# Swapping side chains on a minibinder for a Lachnoclostridium YhcH/YjgK/YiaL family protein

The target was a YhcH/YjgK/YiaL family protein from Lachnoclostridium.

Target sequence: MILCNESEIKKYEAMIPGLRKAFDELYAQNESEVGRYELSKGFYMIQKGTTIPINEGRFEAHERYIDVQILVHGEEIVEWASIDDLTISEPYNTEKDCKFLTGNGTAIEMKAGMIYILFPEDAHKPCCHFTAPKEYHKIVIKLPIK

Starting minibinder: KKPKPVKDLTPAERKARRKRIKKDLKRMAKAAKKGGPFKELKKLLKQAKSPADKLVYEQYYNEEFGHVGSEADINSPAMKRALRLAEEQ

All structures and binding changes described here were computed, not measured.

## Helix 3 and the loop after it

Step 1 was Tyr61Ser, after which the binder was predicted to bind more tightly. The tyrosine, in helix 3, had rested against the target's Val34 and Gly35, whereas serine made no lasting contact. The binder's Asn62 gained a hydrogen bond to target Tyr136, and its Phe38 shifted from target Val34 to Arg36, so removing the ring may have let its neighbours settle better. This variant became the current lead.

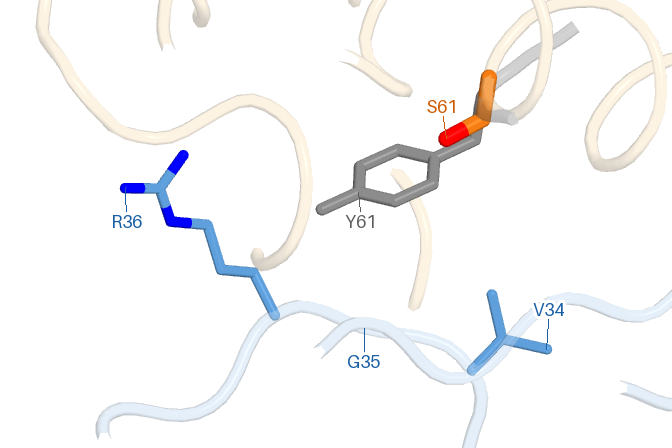
Tyr61Ser beside target Val34, Gly35 and Arg36, with the old side chain in gray, the new one in orange and the target's residues in blue. Only one of the repeated predictions is pictured each time, with dashes for its possible hydrogen bonds; the text counts only contacts that most of the models share.

Step 2, Leu55Lys/Val68Ala, was beneficial for predicted binding. In helix 3, Leu55 had only grazed the target's Thr50, and lysine found no steady partner in this model. In the loop, alanine kept valine's hydrogen bonds to target Arg36 and Lys96 and its contacts with Phe43 and Tyr65, giving up Asp97. A methyl group may be enough to fill this spot, but neither swap was tested alone. Both were carried forward.

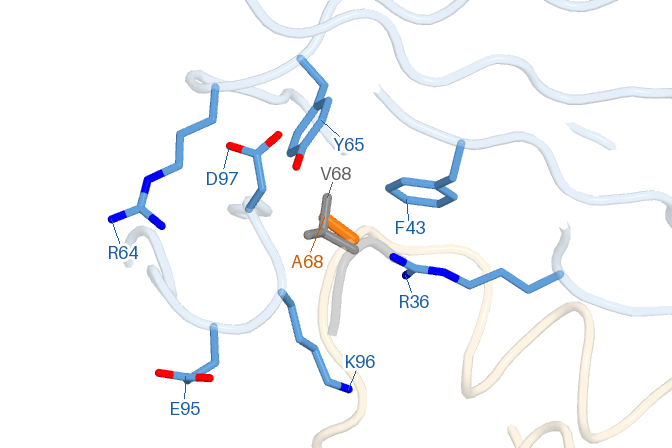
Val68Ala among target residues including Arg36, Phe43, Tyr65, Lys96 and Asp97.

Step 3 tried Glu58Asp/His67Glu, which was predicted to bind far worse than the current lead. Glu58 in helix 3 had leaned on the target's Val34, and His67 in the loop on its Lys96 and Cys98. The variant could not be placed reliably on the target, so the costs of shortening one side chain and making the other acidic could not be separated. Neither swap was kept.

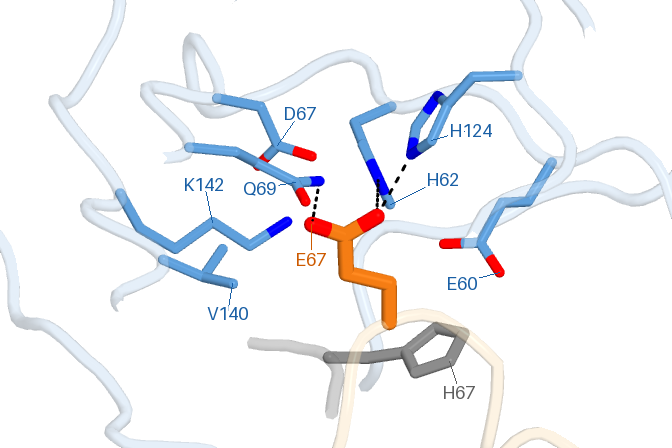
His67Glu with nearby target residues including Glu60, His62 and Lys142.

Step 4, Glu58Lys, was a probable impairment in the prediction and was dropped. Lysine lay against the target's Val34 just as glutamate had. Elsewhere, the binder's Leu41 lost its hold on Val34, while its Arg81 gained a hydrogen bond to the backbone of target Glu56. These contacts did not clearly explain the decline.

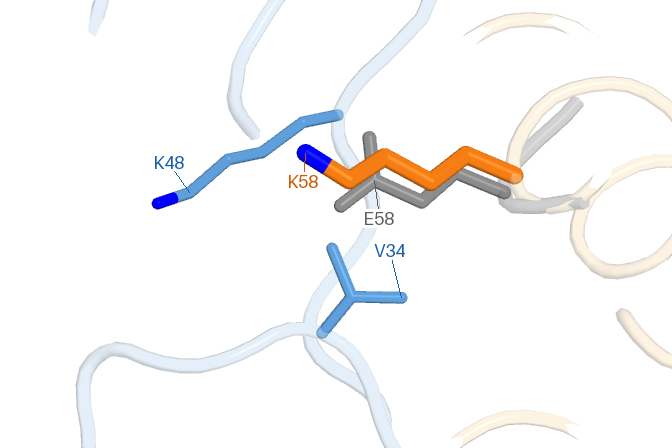
Glu58Lys beside target Val34 and Lys48.

## Around the target's Arg36 and Glu56

Step 5 introduced Phe38Gln/Ser70Asp, and predicted affinity improved over the current lead. Phe38 in helix 2 had covered the target's Gly35 and Arg36; glutamine stayed against Arg36 and hydrogen-bonded to its backbone. In the loop, Ser70 had merely brushed target Glu95, whereas aspartate formed a salt bridge with Arg36.

Arginine offers a positive charge as well as a backbone that can hydrogen-bond, and engaging both plausibly outweighed the losses, which included the bond from binder Ala68 to Arg36 and a salt bridge from binder Glu64 to target Lys96. The credit belonged to the pair, which joined the current lead.

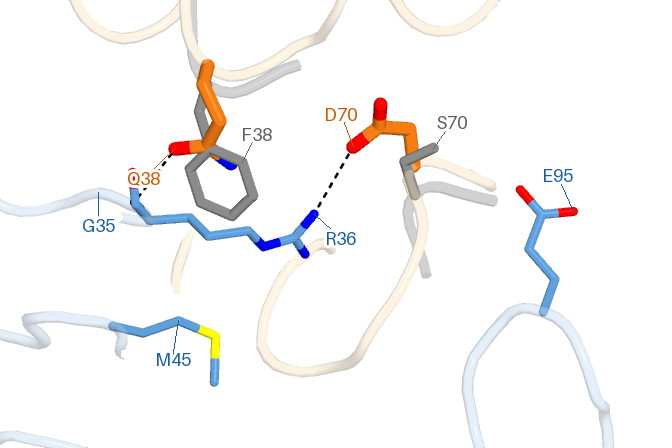
Phe38Gln/Ser70Asp with target Gly35, Arg36, Met45 and Glu95.

Step 6, Lys55Glu/Arg81Trp, greatly weakened predicted binding. In the current lead, Lys55 now formed a salt bridge with the target's Glu135; glutamate hydrogen-bonded to target Thr50 but put like charges together at Glu135. In helix 4, tryptophan kept Arg81's contact with target Ile52 but replaced its salt bridge to Glu56 with a hydrogen bond. Each swap took a positive charge away from an acidic partner, so either could have been responsible. The pair was discarded.

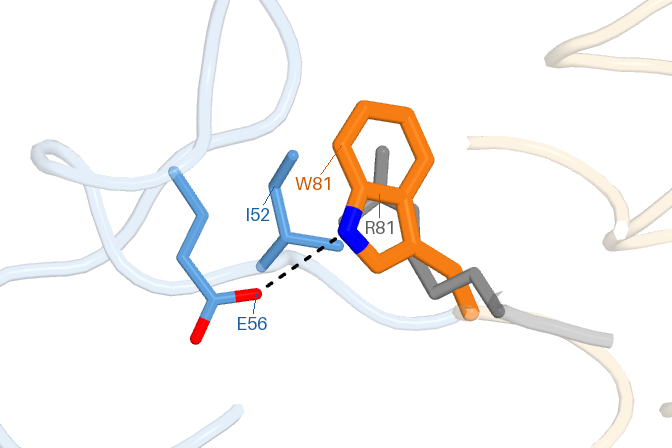
Arg81Trp beside target Ile52 and Glu56.

## The loop and its flanking helices

Step 7 made two loop swaps, Gly69Asp/Glu71Tyr, and the binder was predicted to hold the target much less tightly. Aspartate traded Gly69's backbone hydrogen bond to target Arg36 for a salt bridge. Tyrosine stayed against target Lys96 and removed Glu71's unfavorable pairing with Glu95, but lost its hydrogen bond to Asn93. The binder's Ala68 also lost its contact with target Phe43 and its backbone bond to Lys96, suggesting that better charge matching could not make up for a displaced loop. The current lead stood.

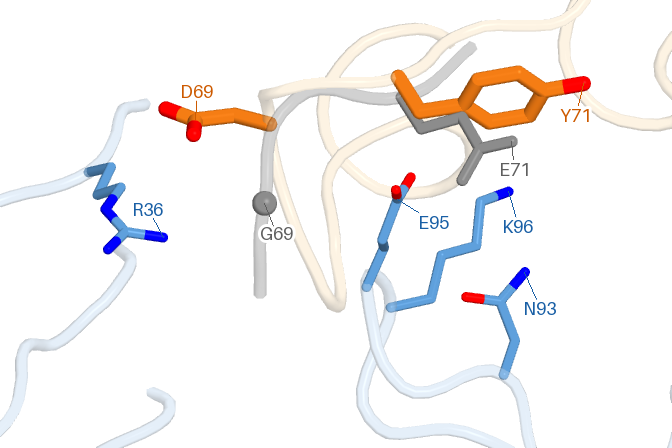
Gly69Asp/Glu71Tyr with target Arg36, Asn93, Glu95 and Lys96.

Step 8, Lys54Glu/Phe65Arg, was highly detrimental to predicted binding and was set aside. In helix 3, Lys54 had formed a salt bridge with the target's Glu33, while Phe65 lightly touched its Arg36 and Met45. The variant had no trustworthy bound structure. Either swap might have brought like charges together, at Glu33 or at Arg36.

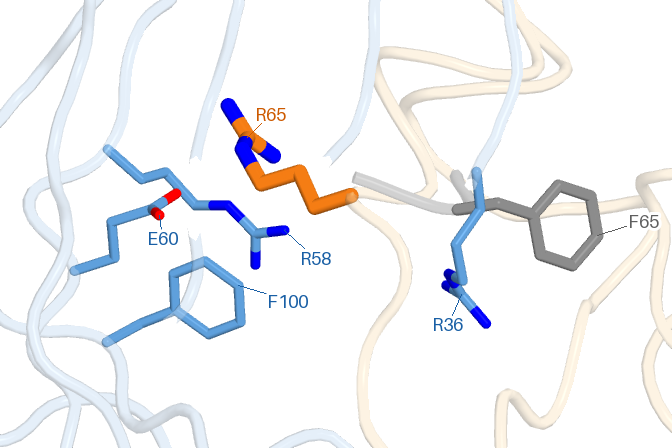
Phe65Arg, laid onto the earlier design's pose, with target Arg36, Arg58, Glu60 and Phe100.

Step 9 tested Gly69Trp alone, and the variant was expected to bind far worse than the current lead. The backbone hydrogen bond to target Arg36 gave way to backbone bonds with Glu95 and Lys96, while the binder's Glu71 lost both Asn93 and Lys96 on the target. Glycine allows backbone shapes that other residues resist, and this loop may need that freedom or simply the space. Gly69 was retained.

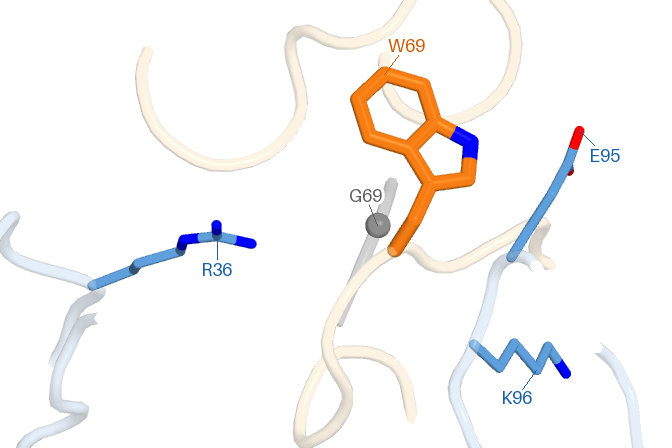
Gly69Trp with target Arg36, Glu95 and Lys96.

Step 10, Arg81Lys, came out as a large predicted impairment, although it preserved the charge. Arginine had lain against the target's Ile52 and formed a salt bridge with Glu56; lysine hardly reached Ile52 and made no bridge. The binder's Arg84 also lost its bridge to Glu56, and its Gln59 lost a hydrogen bond to target Thr50. Arginine's reach and flat, charged tip probably mattered together, since tryptophan had not reproduced the bridge either. Arg81 stayed.

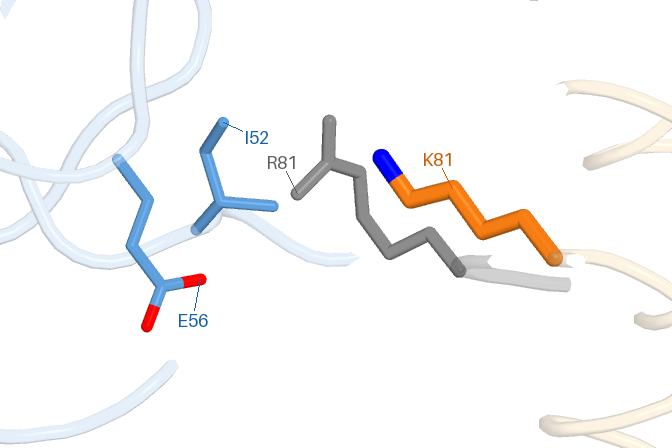
Arg81Lys beside target Ile52 and Glu56.

Step 11, Phe65Tyr, retained about the same predicted affinity as the current lead. Phenylalanine had only skimmed the target's Arg36 and Met45, and the tyrosine variant made a backbone hydrogen bond to Arg36. The added hydroxyl seemed to be tolerated, but the new bond brought no evident advantage, so the swap was not adopted.

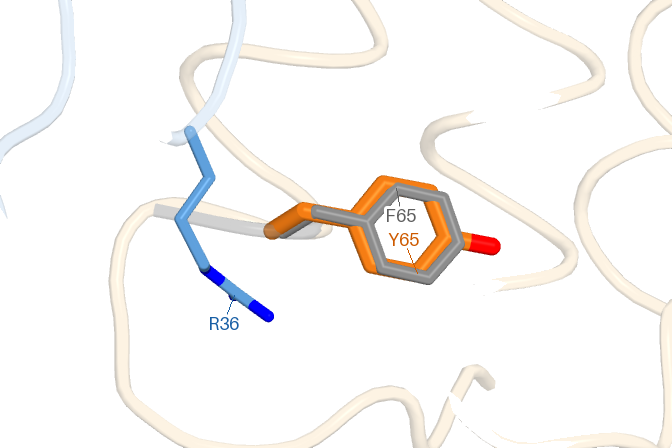
Phe65Tyr beside target Arg36.

Step 12, Gln59Asn/Gly69Trp, sharply weakened predicted binding and was rejected. In helix 3, asparagine kept glutamine's hydrogen bond to the backbone of target Thr50 and added contact with Gly49. Tryptophan lay against target Arg36 without glycine's backbone bond, and the binder's Glu71 again left target Lys96. Because Gly69Trp had fared badly alone, it was the likelier cause, leaving the effect of Gln59Asn unresolved.

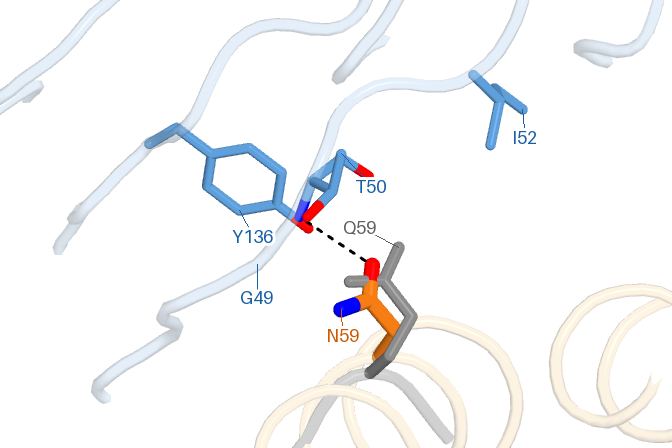
Gln59Asn with target Gly49, Thr50, Ile52 and Tyr136.

Step 13 brought Leu41Tyr/Glu71Leu, with which the binder was predicted to bind much less tightly. In helix 2, tyrosine touched the target's Val34 as leucine had. In the loop, leucine rested on target Glu95 but gave up Glu71's contacts with Asn93 and Lys96. Despite some gains around binder Glu64 and Ala68, the binder's Gln38 and Gln59 lost their hydrogen bonds to the target backbone, and its Glu58 left Val34. The larger ring or the missing polar anchor may have shifted the whole binder. Neither swap went forward.

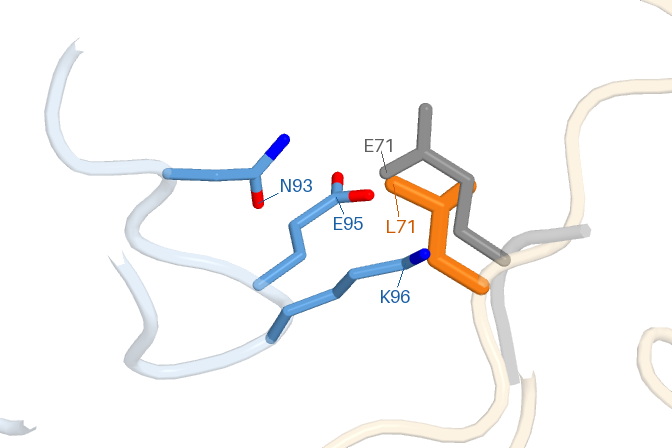
Glu71Leu with target Asn93, Glu95 and Lys96.

Step 14, Ala68Ser, was detrimental to predicted binding and was not kept. Serine preserved alanine's contact with target Phe43 and its backbone bond to Lys96, touched Tyr65, and added hydrogen bonds to the backbone of Glu95 and Lys96. The extra contacts did not account for the result. One possibility is that a hydroxyl pays more for leaving water than it recovers here, beside aromatic rings that had accommodated both valine and alanine.

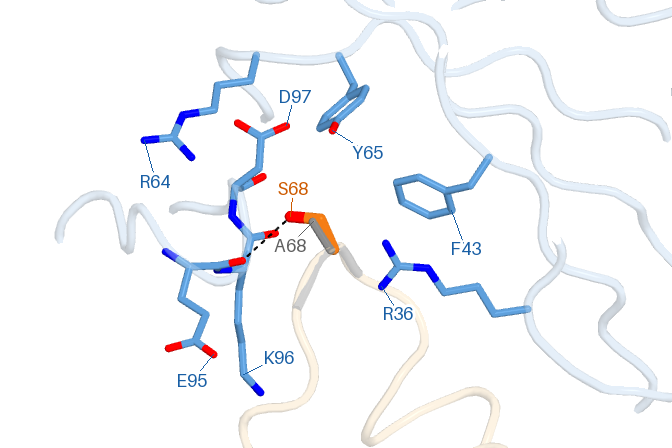
Ala68Ser among target residues including Phe43, Tyr65, Glu95 and Lys96.

## Helix 3 and its junction with the loop

Step 15 tried Lys55Arg, which was predicted to bind about as well as the current lead. Lysine's salt bridge with the target's Glu135 disappeared, and arginine found no steady contact. That particular bridge therefore seemed dispensable, at least while the position stayed positive. Lys55 remained.

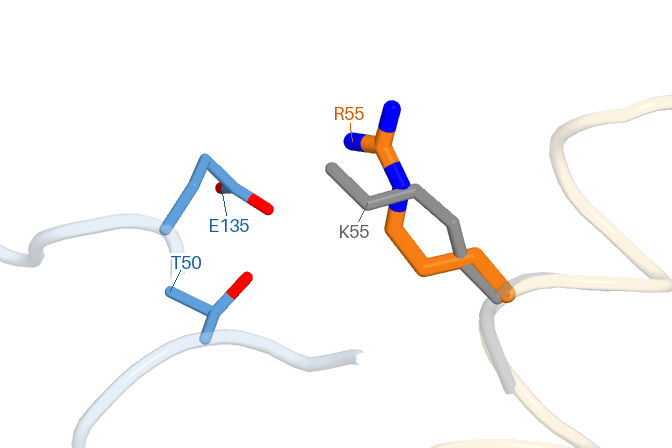
Lys55Arg with target Thr50 and Glu135.

Step 16, Gln38Ala/Gly66Trp, was a severe impairment in the prediction. Alanine gave up glutamine's hydrogen bond to target Arg36 and most of the contact with it. Gly66 had sat lightly by target Met45, Gln47 and Lys142, whereas tryptophan pressed against Gln47, Glu60 and Pro126. The binder's Asp70 gained a salt bridge to target Lys96, but its Ala68 lost both Phe43 and Lys96 on the target. The ring may have levered the loop out of place, though the lost glutamine could also have mattered. Both swaps were dropped.

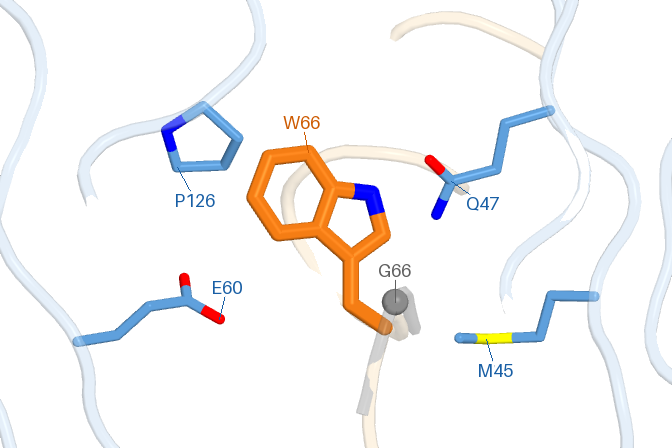
Gly66Trp with target Met45, Gln47, Glu60 and Pro126.

Step 17, Glu58Ile/Glu64Lys, left predicted affinity far below that of the current lead. Glu58 had touched the target's Val34 while lying close to the like charge of Glu33, and Glu64 had just reached target Lys96. No dependable complex emerged. Branched isoleucine may have fitted poorly, or lysine may have been repelled by Lys96, but the pair could not distinguish these explanations and was discarded.

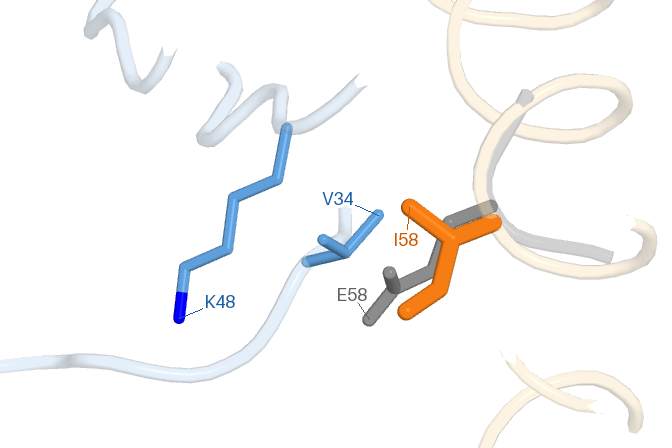
Glu58Ile beside target Val34 and Lys48.

## The interface as a whole

The best design was the one reached in step 5, carrying Phe38Gln/Leu55Lys/Tyr61Ser/Val68Ala/Ser70Asp. It was predicted to bind far better than the starting design, with a confidently modelled interface.

Final sequence: KKPKPVKDLTPAERKARRKRIKKDLKRMAKAAKKGGPQKELKKLLKQAKSPADKKVYEQYSNEEFGHAGDEADINSPAMKRALRLAEEQ

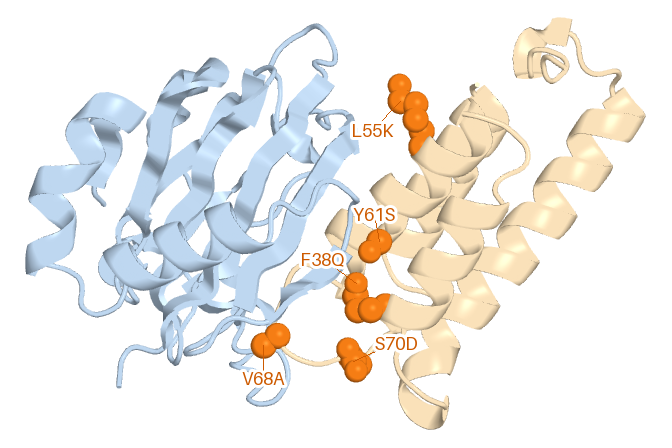
The final complex, with the target in pale blue, the binder in pale orange and the side chains that differ from the start as orange spheres.

The predictions favored a compact binder loop between the target's Arg36 and Lys96. That meant a small nonpolar residue at 68 against target Phe43, glycine at 69, and a polar Glu71 reaching target Asn93. Binder Gln38 and Asp70 were favored as a pair, engaging the backbone and the charge of Arg36.

Along the helices, the favored design had a small serine at 61, Leu41 and Glu58 against target Val34, and the amides of Gln59 and Asn62 bonded to the target backbone at Thr50 and Lys48. Its basic residues faced the target's acids: Lys54 met Glu33, Lys55 met Glu135, and Arg81 and Arg84 met Glu56. Position 81 appeared to need arginine specifically, while 55 accepted lysine or arginine and 65 accepted phenylalanine or tyrosine.

The predictions argued against tryptophan at binder position 69, serine at 68, and lysine at 58 or 81. With less certainty, because the swaps came in pairs, they also disfavored bulk at 66, hydrophobic residues at 71, and charge reversals at 54, 55 or 64. New contacts seldom helped when they came at the expense of those already holding the loop in place.